A tryptophan on one helix of the target, an ester cyclase from Actinomycetes, forms part of a hydrophobic pocket that receives the C-terminal end of a 77-residue minibinder. All structures and binding effects described here are model predictions, and experiments might show something different.

The target sequence is: MTTGSTASERNRLHLDLGHKGTTLNRESALRLMEHFLAAYNEGEPKHLDHCLHPDYRHPNPAAERGIEGMRAAVRRWAASVEDLRLTLDDLVVEGDKVVARMTFSGRQVGTILGIPPSGERFSVGLIDIFLVEDGLFARHWDQMDLLGLHRQLGALPA

The starting binder sequence is: MPRGEIIYQNGYYTVYYRDLETGELVILTVDADNPNLKIYKDENGKWFFEVLTDEGDVIVELVVAPDFEIKDLFFFI

Predicted complex (target, then binder):
């Protein structure tokens, strides 16, 4: 038994490799990120259609499959954060991955991560790592400064 | 019973609470797949984080919004 895949999955991946002519580079990664950022900064999930793969998957256990899971995430953040701003601070491209270091800020006006509305402004760092397939973001992993977020929203003792 | 906050990130739950005897901030991080971990809502609608550790059973009442569901911890960007 091969680790991490079945023989059927490995065979399909092998057959698909090399047929994609898309080259990931800094310019193409920035174009994807522009759409991703716009979805959040404009509160408009349809921007995701220009940067997310149709078979998009997030490792989060509550994530709905496909692009709709990310559309739902954009809507939930927009409903809970006034003056929402997601800023790209750093971008690294290696192989088929894009690493985006970002700042996420705004004012909490709705429930965030179970935290009751506080009315507080916040600004926290996050890093997303995206896997690119067929020129589009197919998966990503994220790390946000959640302790900092909780502290800024008054959810933890000082 | 102490009351605390909960965070989920990258396969781990972390709870933050004040020890009722010492007043010290306790930060406890547990693998989300830990078989000794339970996160549940009681009959009164209150949420709890419970885990058996080497030092005994830890139970924390979660300070969360009234309409909280566990999936709310899984917001991401």
């Amino acid at each position: 038994m091969t680790t991490g895949s079945t023989a059927s999955e490995r065979n399909r991946l092998h057959l698909d490799l090399g047929h994609k002519g898309t080259t990931l580079n800094r310019e193409s990664a920035l174009r994807l990120m522009e759409h991703f950022l716009a979805a959040y900064n404009e509160g408009e999930p349809k921007h995701l259609d220009h940067c997310l793969h149709p078979d998009y998957r997030h490792p989060n256990p509550a994530a709905e499959r496909g692009i709709e899971g990310m559309r739902a995430a954009v809507r939930r953040w927009a409903a809970s954060v006034e003056d929402l701003r997601l800023t790209l601070d750093d971008l690294v491209v290696e192989g088929d991955k894009v690493v985006a270091r970002m700042t996420f800020s705004g004012r909490q006006v709705g429930t965030i991560l179970g935290i009751p509305p506080s009315g507080e402004r916040f600004s926290v760092g996050l890093i997303d790592i995206f896997l690119v397939e067929d020129g589009l973001f197919a998966r990503h992993w994220d790390q946000m400064d959640l302790l900092g977020l909780h502290r800024q929203l008054g959810a933890l003792p000082a | 019973m102490p009351r605390g906050e909960i965070i989920y990130q990258n396969g781990y739950y972390t709870v933050y609470y004040r020890d009722l005897e010492t007043g010290e901030l306790v930060i406890l991080t547990v693998d989300a797949d830990n078989p000794n971990l339970k996160i549940y809502k009681d009959e009164n609608g209150k949420w709890f984080f419970e885990v058996l550790t080497d030092e005994g059973d830890v139970i924390v009442e979660l300070v969360v919004a009234p309409d909280f569901e566990i999936k709310d911890l899984f917001f991401f960007i």

In the starting complex, binder Ile77 lies against that tryptophan, Trp77, and against target Phe36, Tyr40, Leu86, Phe104, Leu126 and Met144. The preceding binder residues, Phe74, Phe75 and Phe76, spread over the target's Asn60 loop and the helix bearing Arg76. The binder's first two strands meet the target from Gln143 to its C-terminus, while binder Ala65 forms a backbone hydrogen bond with target Gly114.

The first design combines V64F and I77V and ranks far lower than the start. Binder Val64 only grazes target Gly114 and Pro116, whereas Ile77 sits in the pocket. The variant cannot be placed reliably on the target, and this comparison cannot separate the two changes. Neither is kept.

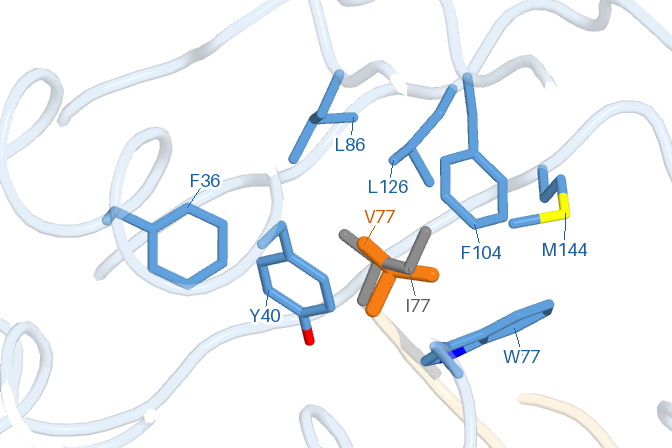
I77V among target residues including Phe36, Tyr40 and Trp77, with the old side chain gray, the new one orange and the target's residues blue. Throughout, dashed lines are the polar contacts of just the one model drawn; a bond that most other predictions lack is treated as absent in the text.

Pairing F75L with I77V gives a design that ranks higher than the start. Binder Phe75 rests on target Arg76 and Leu113; leucine keeps Arg76 and trades Leu113 for Ala73 and Trp77. Binder Val77 loses target Phe36 but retains the other pocket contacts and the backbone hydrogen bond to His140. Leucine may fit the helix more closely, though neither change is isolated. Both are carried forward.

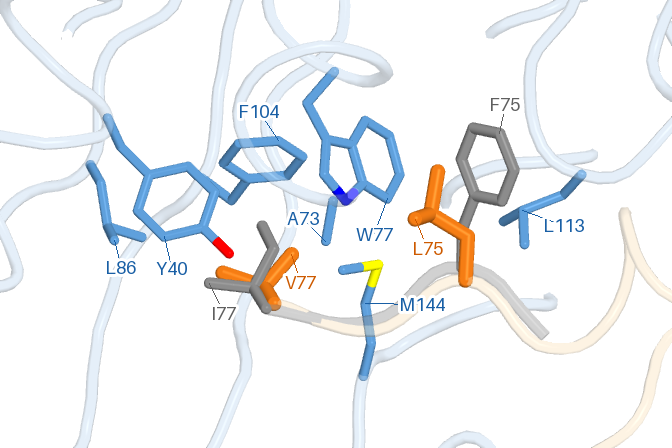
F75L and I77V, with target Tyr40, Ala73, Trp77 and Leu113.

With Q9Y and V77I, the binder is predicted to bind far more weakly than the best design so far. In the first strand, Tyr9 keeps Gln9's hydrogen bond to target Gln143 but loses Leu146 and the bond to the Met144 backbone. Binder Asn10 also loses its bond to Gln143, while Ile77 regains target Phe36 and gives up Leu86. A disturbed polar network is plausible, but either change could be responsible.

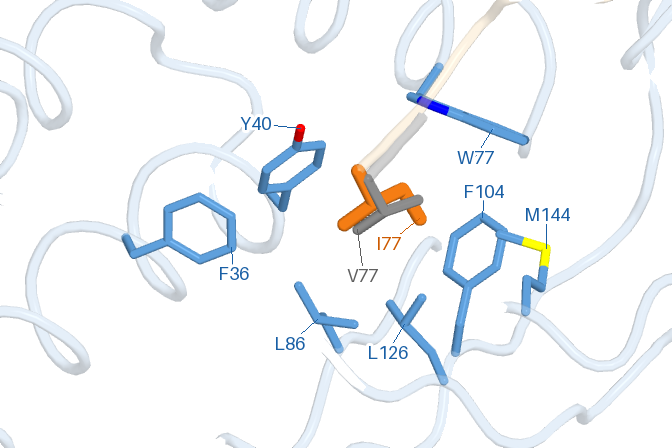
V77I in the pocket lined by target Phe36, Trp77 and Leu86.

L75Q alone is predicted to be very harmful. Binder Leu75 covers target Ala73, Arg76 and Trp77, and the glutamine variant has no dependable docked structure. A polar amide is probably a poor match for the methyl group, aliphatic chain and indole ring offered there, and leucine stays.

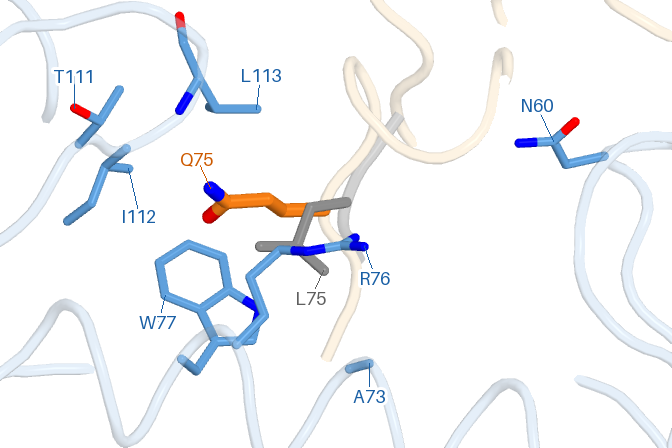
L75Q beside target Ala73, Arg76 and Trp77.

The neighboring change F76Y is predicted to stabilize the complex. In this background, binder Phe76 contacts target Asn60 and Asp142, and its backbone hydrogen-bonds to Trp77. Tyrosine preserves these and adds His58 and Pro59, while binder Leu75 gains target Ile112. The hydroxyl makes no identified hydrogen bond, so broader packing is the likelier explanation. Tyr76 joins the best design so far.

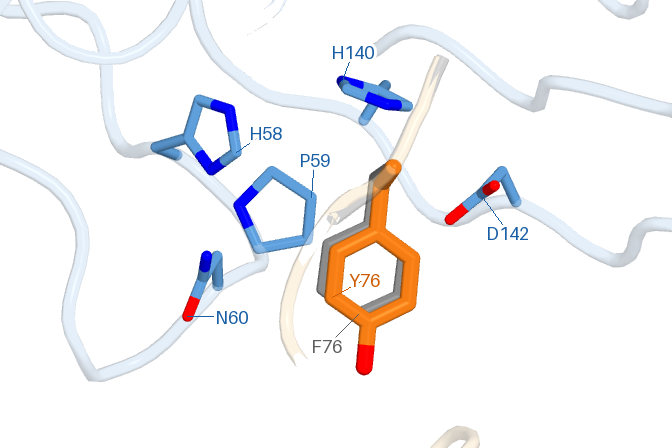
F76Y with target His58, Pro59, Asn60 and Asp142.

V64T, in a binder loop, ranks lower and is dropped. Threonine resembles valine in shape and likewise only brushes target Gly114 and Pro116, so the local contacts do not explain the result. Elsewhere, binder Glu5 loses target Leu156 and binder Leu75 loses Ile112, although the Val77 backbone gains a hydrogen bond to target Asp142.

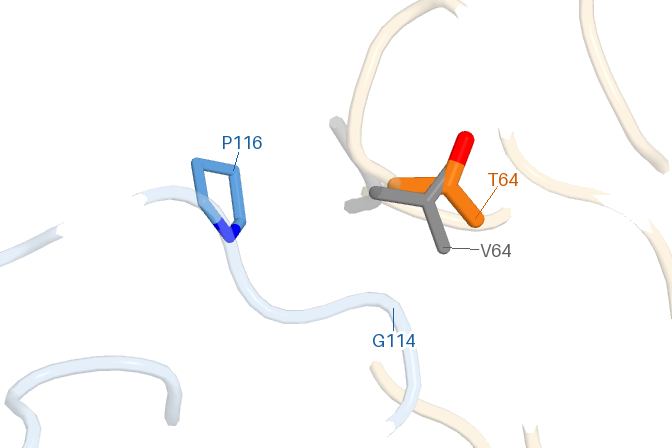
V64T next to target Gly114 and Pro116.

The design carrying V77G is predicted to bind much worse. Glycine removes the side chain that touches target Tyr40, Trp77, Leu86, Phe104, Leu126 and Met144, and no convincing complex emerges. An empty pocket and a more flexible tail could both contribute, suggesting that the terminal side chain serves as an anchor.

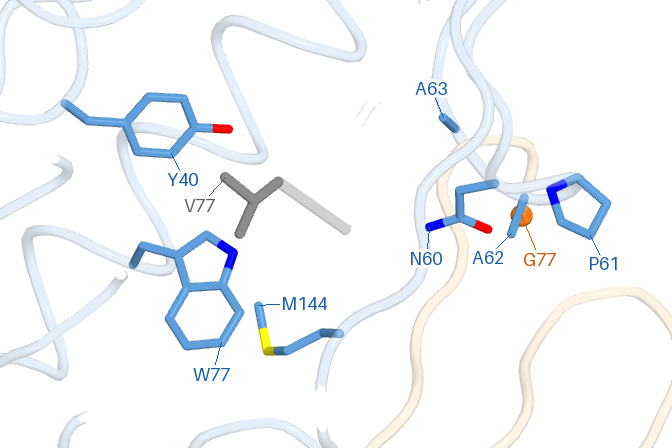
V77G laid onto the earlier design's pose, with target Tyr40, Trp77 and Met144.

L73M, earlier in the same tail, ranks far lower. Binder Leu73 makes only glancing contact with target Leu113, and the placement of the methionine variant is uncertain. Such a slight contact does not account for the effect, though branched leucine may help shape the tail in a way that flexible methionine cannot.

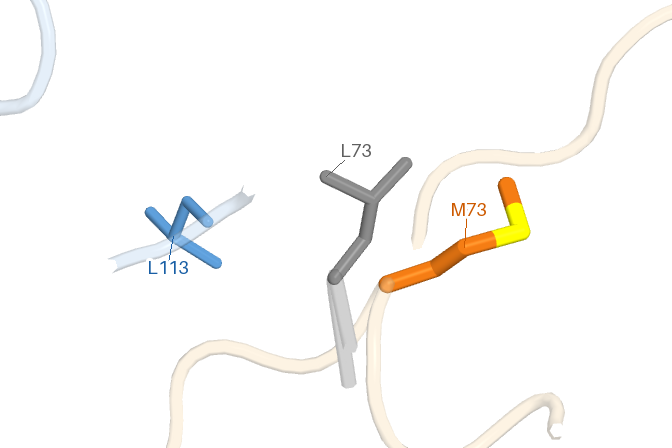
L73M near target Leu113.

On its own, V64F is predicted to destabilize the complex greatly. Binder Val64 lies at the edge of target Gly114 and Pro116, and with phenylalanine no reliable arrangement is found. There may be too little room for a ring. This change could therefore suffice to explain the first design's result, although the backgrounds differ.

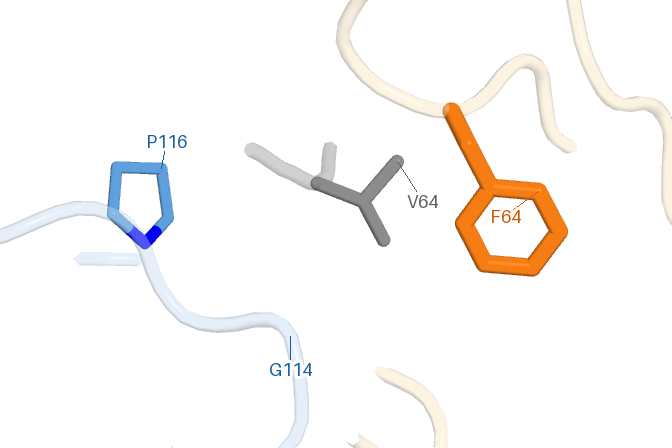
V64F laid onto the earlier design's pose, beside target Gly114 and Pro116.

Together, Q9F and A65L rank far below the best design so far. Binder Gln9 hydrogen-bonds to target Gln143, while Ala65 sits against target Thr111 and Pro116 with its backbone bonded to Gly114. The new contacts cannot be assigned with confidence. Phenylalanine lacks the hydrogen-bonding amide, and leucine may crowd a close backbone approach, so either could be at fault.

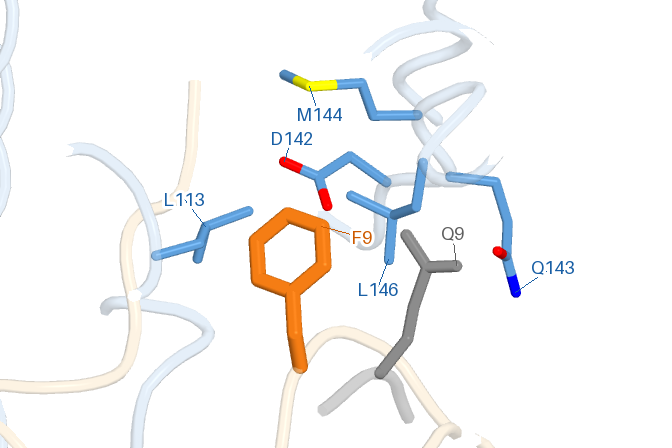
Q9F with target Gln143, Met144 and Leu146.

D72T is predicted to weaken binding sharply. Binder Asp72, in the loop leading to the tail, forms a salt bridge with target Arg76 that neutral threonine cannot reproduce, and the variant does not settle into a clear position. The lost charge may be responsible, as may the effect of a β-branched residue on the loop's shape.

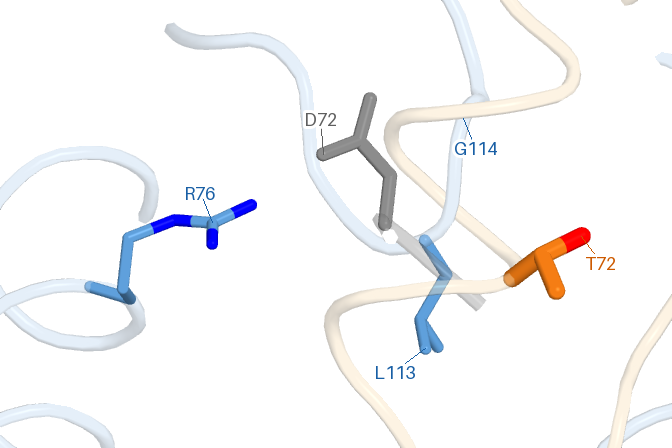
D72T laid onto the earlier design's pose, with target Arg76, Leu113 and Gly114.

A design with A65M and L75R is predicted to bind far worse. It replaces the small binder residue beside target Pro116 and the leucine lying on target Ala73, Arg76, Trp77 and Ile112, and yields no trustworthy complex. Methionine may be too bulky, and arginine would bring a positive charge near target Arg76, but their effects are not separated.

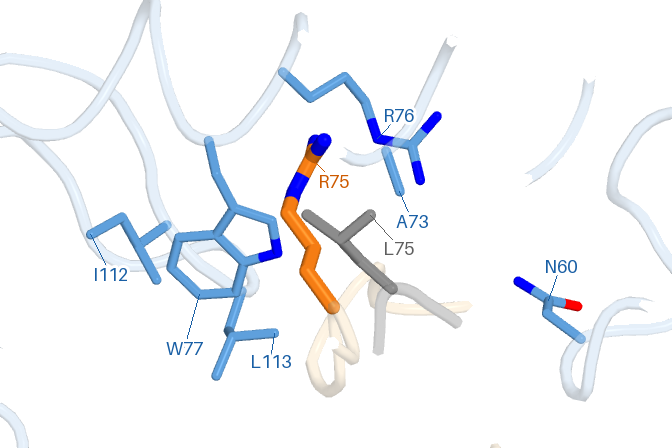
L75R with target Ala73, Arg76, Trp77 and Ile112.

E5I, in the first strand, is predicted to bind much more tightly. Binder Glu5 contacts target His150, Ala155 and Leu156, with hydrogen bonds to His150 and the Leu156 backbone. Isoleucine simply packs against His150 and Leu156; meanwhile binder Tyr8 gains target Pro61 and binder Tyr76 loses Pro59. This largely nonpolar patch probably favors a hydrocarbon over a carboxylate, whose hydrogen bonds may not repay the cost of shedding water. Ile5 is carried forward.

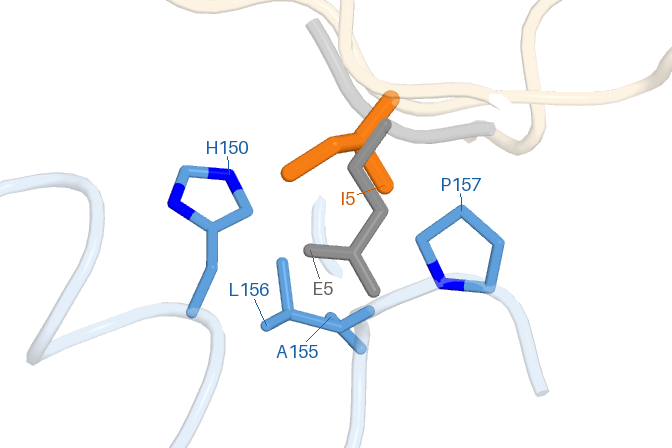
E5I with target His150, Ala155, Leu156 and Pro157.

Combining L25E with Y76F is predicted to be helpful, and both changes are kept. Binder position 25, in the third strand, has no persistent target contact with either side chain. Phe76 retains tyrosine's contacts with target His58, Asn60 and Trp77 and adds Met70, Ala73 and His140. Since tyrosine ranks higher in the earlier background, the gain may reflect a reseated ring or an indirect effect of Glu25. Binder Asp72 also loses its salt bridge to target Arg76, which suggests that the D72T result involves more than that bridge.

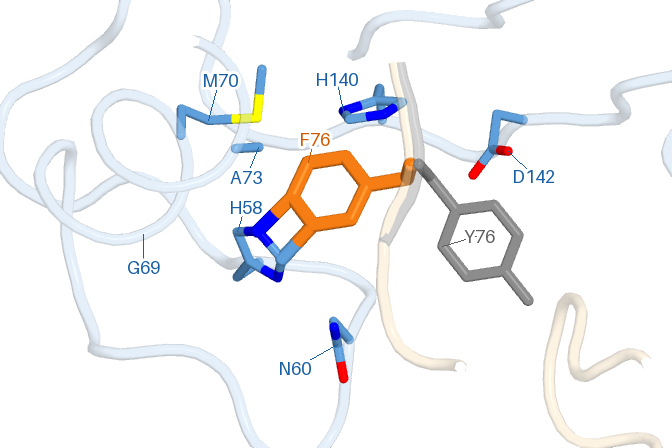
Y76F among target His58, Asn60, Met70, Ala73 and His140.

N36D is predicted to be harmless, ranking about level with the best design so far. Neither residue at this binder loop position engages the target steadily. Binder Phe74 loses its packing against target Asn60 and Ala62 without evident cost, and Asn36 is retained.

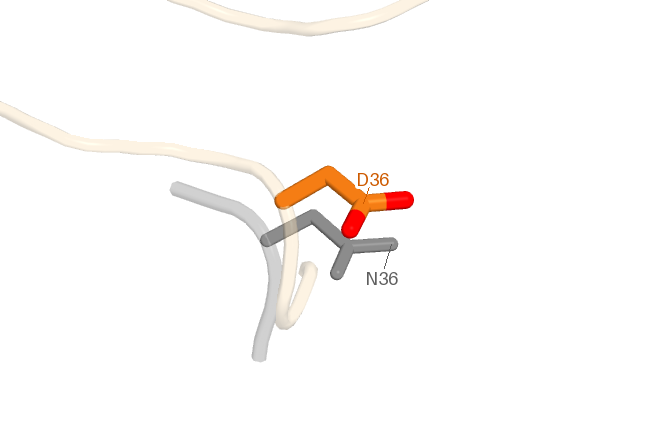
N36D, with no target residue close enough to be drawn.

Shortening the side chain with I5V gives a design predicted to bind more weakly. Binder Val5 touches the same target residues as isoleucine, His150 and Leu156. With one carbon fewer it presumably covers them less fully, so size appears to matter here as well as hydrophobicity.

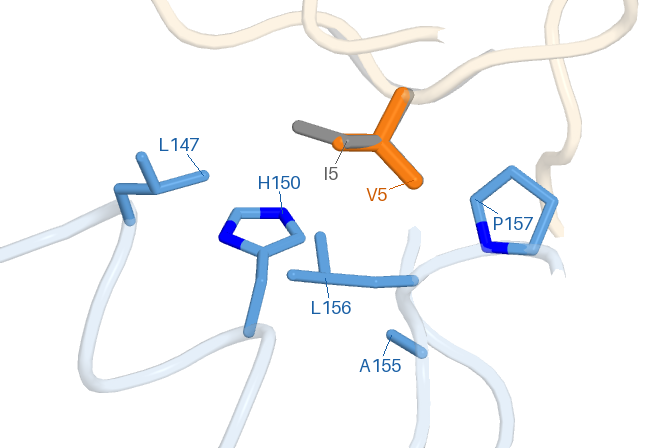
I5V with target Leu147, His150 and Leu156.

L75E ranks far lower. Binder Glu75 forms a salt bridge with target Arg76, hydrogen-bonds to Trp77 and touches Leu113, but loses leucine's packing against Ala73, Arg76 and Ile112. The wider interface shifts: binder Glu25 pairs with target Arg151, while binder Ala65 loses its bond to Gly114 and binder Ile5 leaves Leu156. The new polar interactions apparently cannot replace the nonpolar fit, in keeping with the L75Q result.

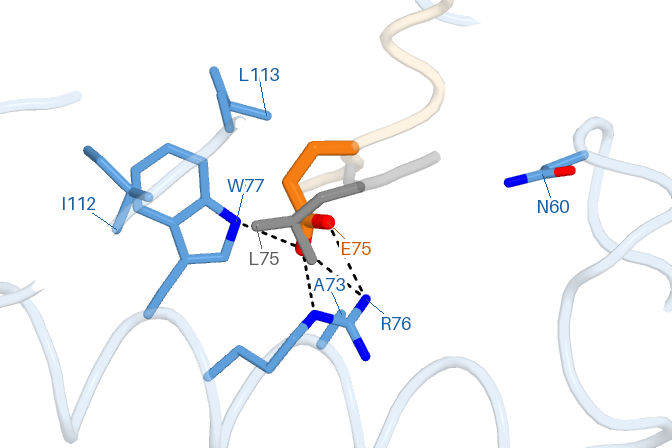
L75E beside target Ala73, Arg76, Trp77 and Leu113.

Introducing L73S and F74Q together is predicted to be strongly destabilizing. Binder position 73 remains marginal to the interface. Phe74 lies along target Asn60, Pro61 and Ala62 with a backbone hydrogen bond to Asn60, whereas Gln74 merely skims Pro59 and Leu113. Binder Ala65 and Phe68 also lose their hold on target Gly114. The more polar tail may sit differently, though neither change can be singled out.

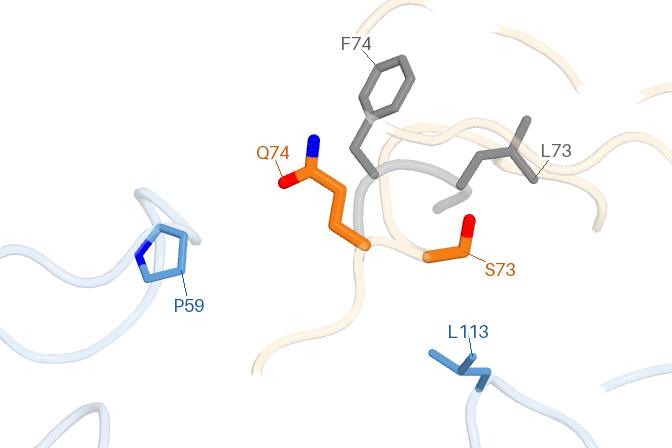
L73S and F74Q near target Pro59 and Leu113, with the old binder laid onto the new pose.

The pair I5Q and L75F ranks far lower. Binder Gln5 keeps target His150 and Leu156 and adds a hydrogen bond to the Ala155 backbone, while Phe75 keeps target Ala73 and Arg76 but loses Trp77 and Ile112. Binder Asn10 loses its bond to target Asp142, and binder Phe76 leaves His140. The result agrees with the earlier trends at both positions without showing which matters more.

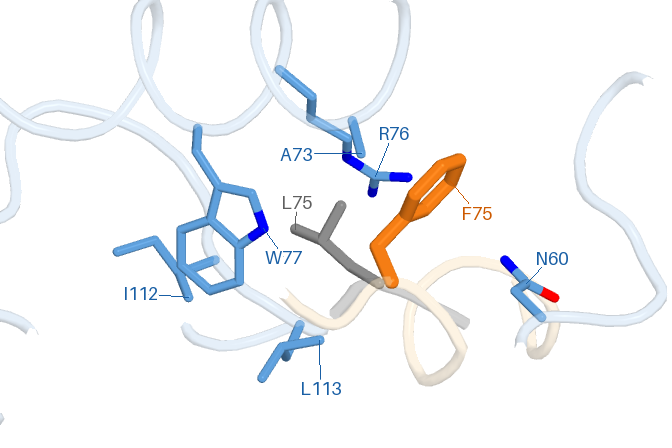
L75F with target Ala73, Arg76, Trp77 and Ile112.

The best design overall carries E5I, L25E, F75L and I77V. It ranks far higher than the start, and its interface is predicted with confidence.

Its sequence is: MPRGIIIYQNGYYTVYYRDLETGEEVILTVDADNPNLKIYKDENGKWFFEVLTDEGDVIVELVVAPDFEIKDLFLFV

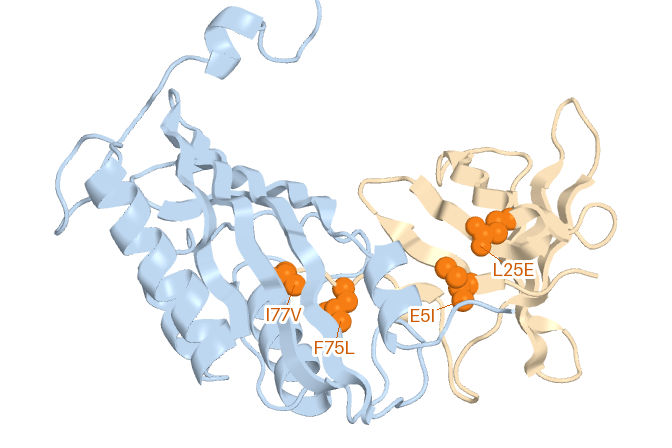
The whole final complex, with the target pale blue, the binder pale orange and the side chains that differ from the start as orange spheres.

The predictions favor a binder whose hydrophobic tail carries the center of the interface. Position 77 needs a nonpolar side chain for the pocket around target Trp77; valine serves, although it is never compared alone with isoleucine. Position 75 favors leucine against the target helix, and position 76 accepts phenylalanine or tyrosine. Binder Phe74 lies along the target's Asn60 loop, and the tail's backbone hydrogen-bonds to target Asn60, Trp77 and His140. On the first strand, isoleucine at position 5, facing target His150 and Leu156, gives the largest predicted gain from a single change.

The predictions disfavor glycine at binder position 77, polar or charged residues at 75 even when a salt bridge forms, and threonine or phenylalanine in place of Val64. Binder Asp72 and Leu73 are best retained despite their sparse contacts. Keeping the amide of Gln9 near target Gln143, the small Ala65 beside target Gly114 and the ring of Phe74 also appears favorable, though that evidence comes only from paired changes.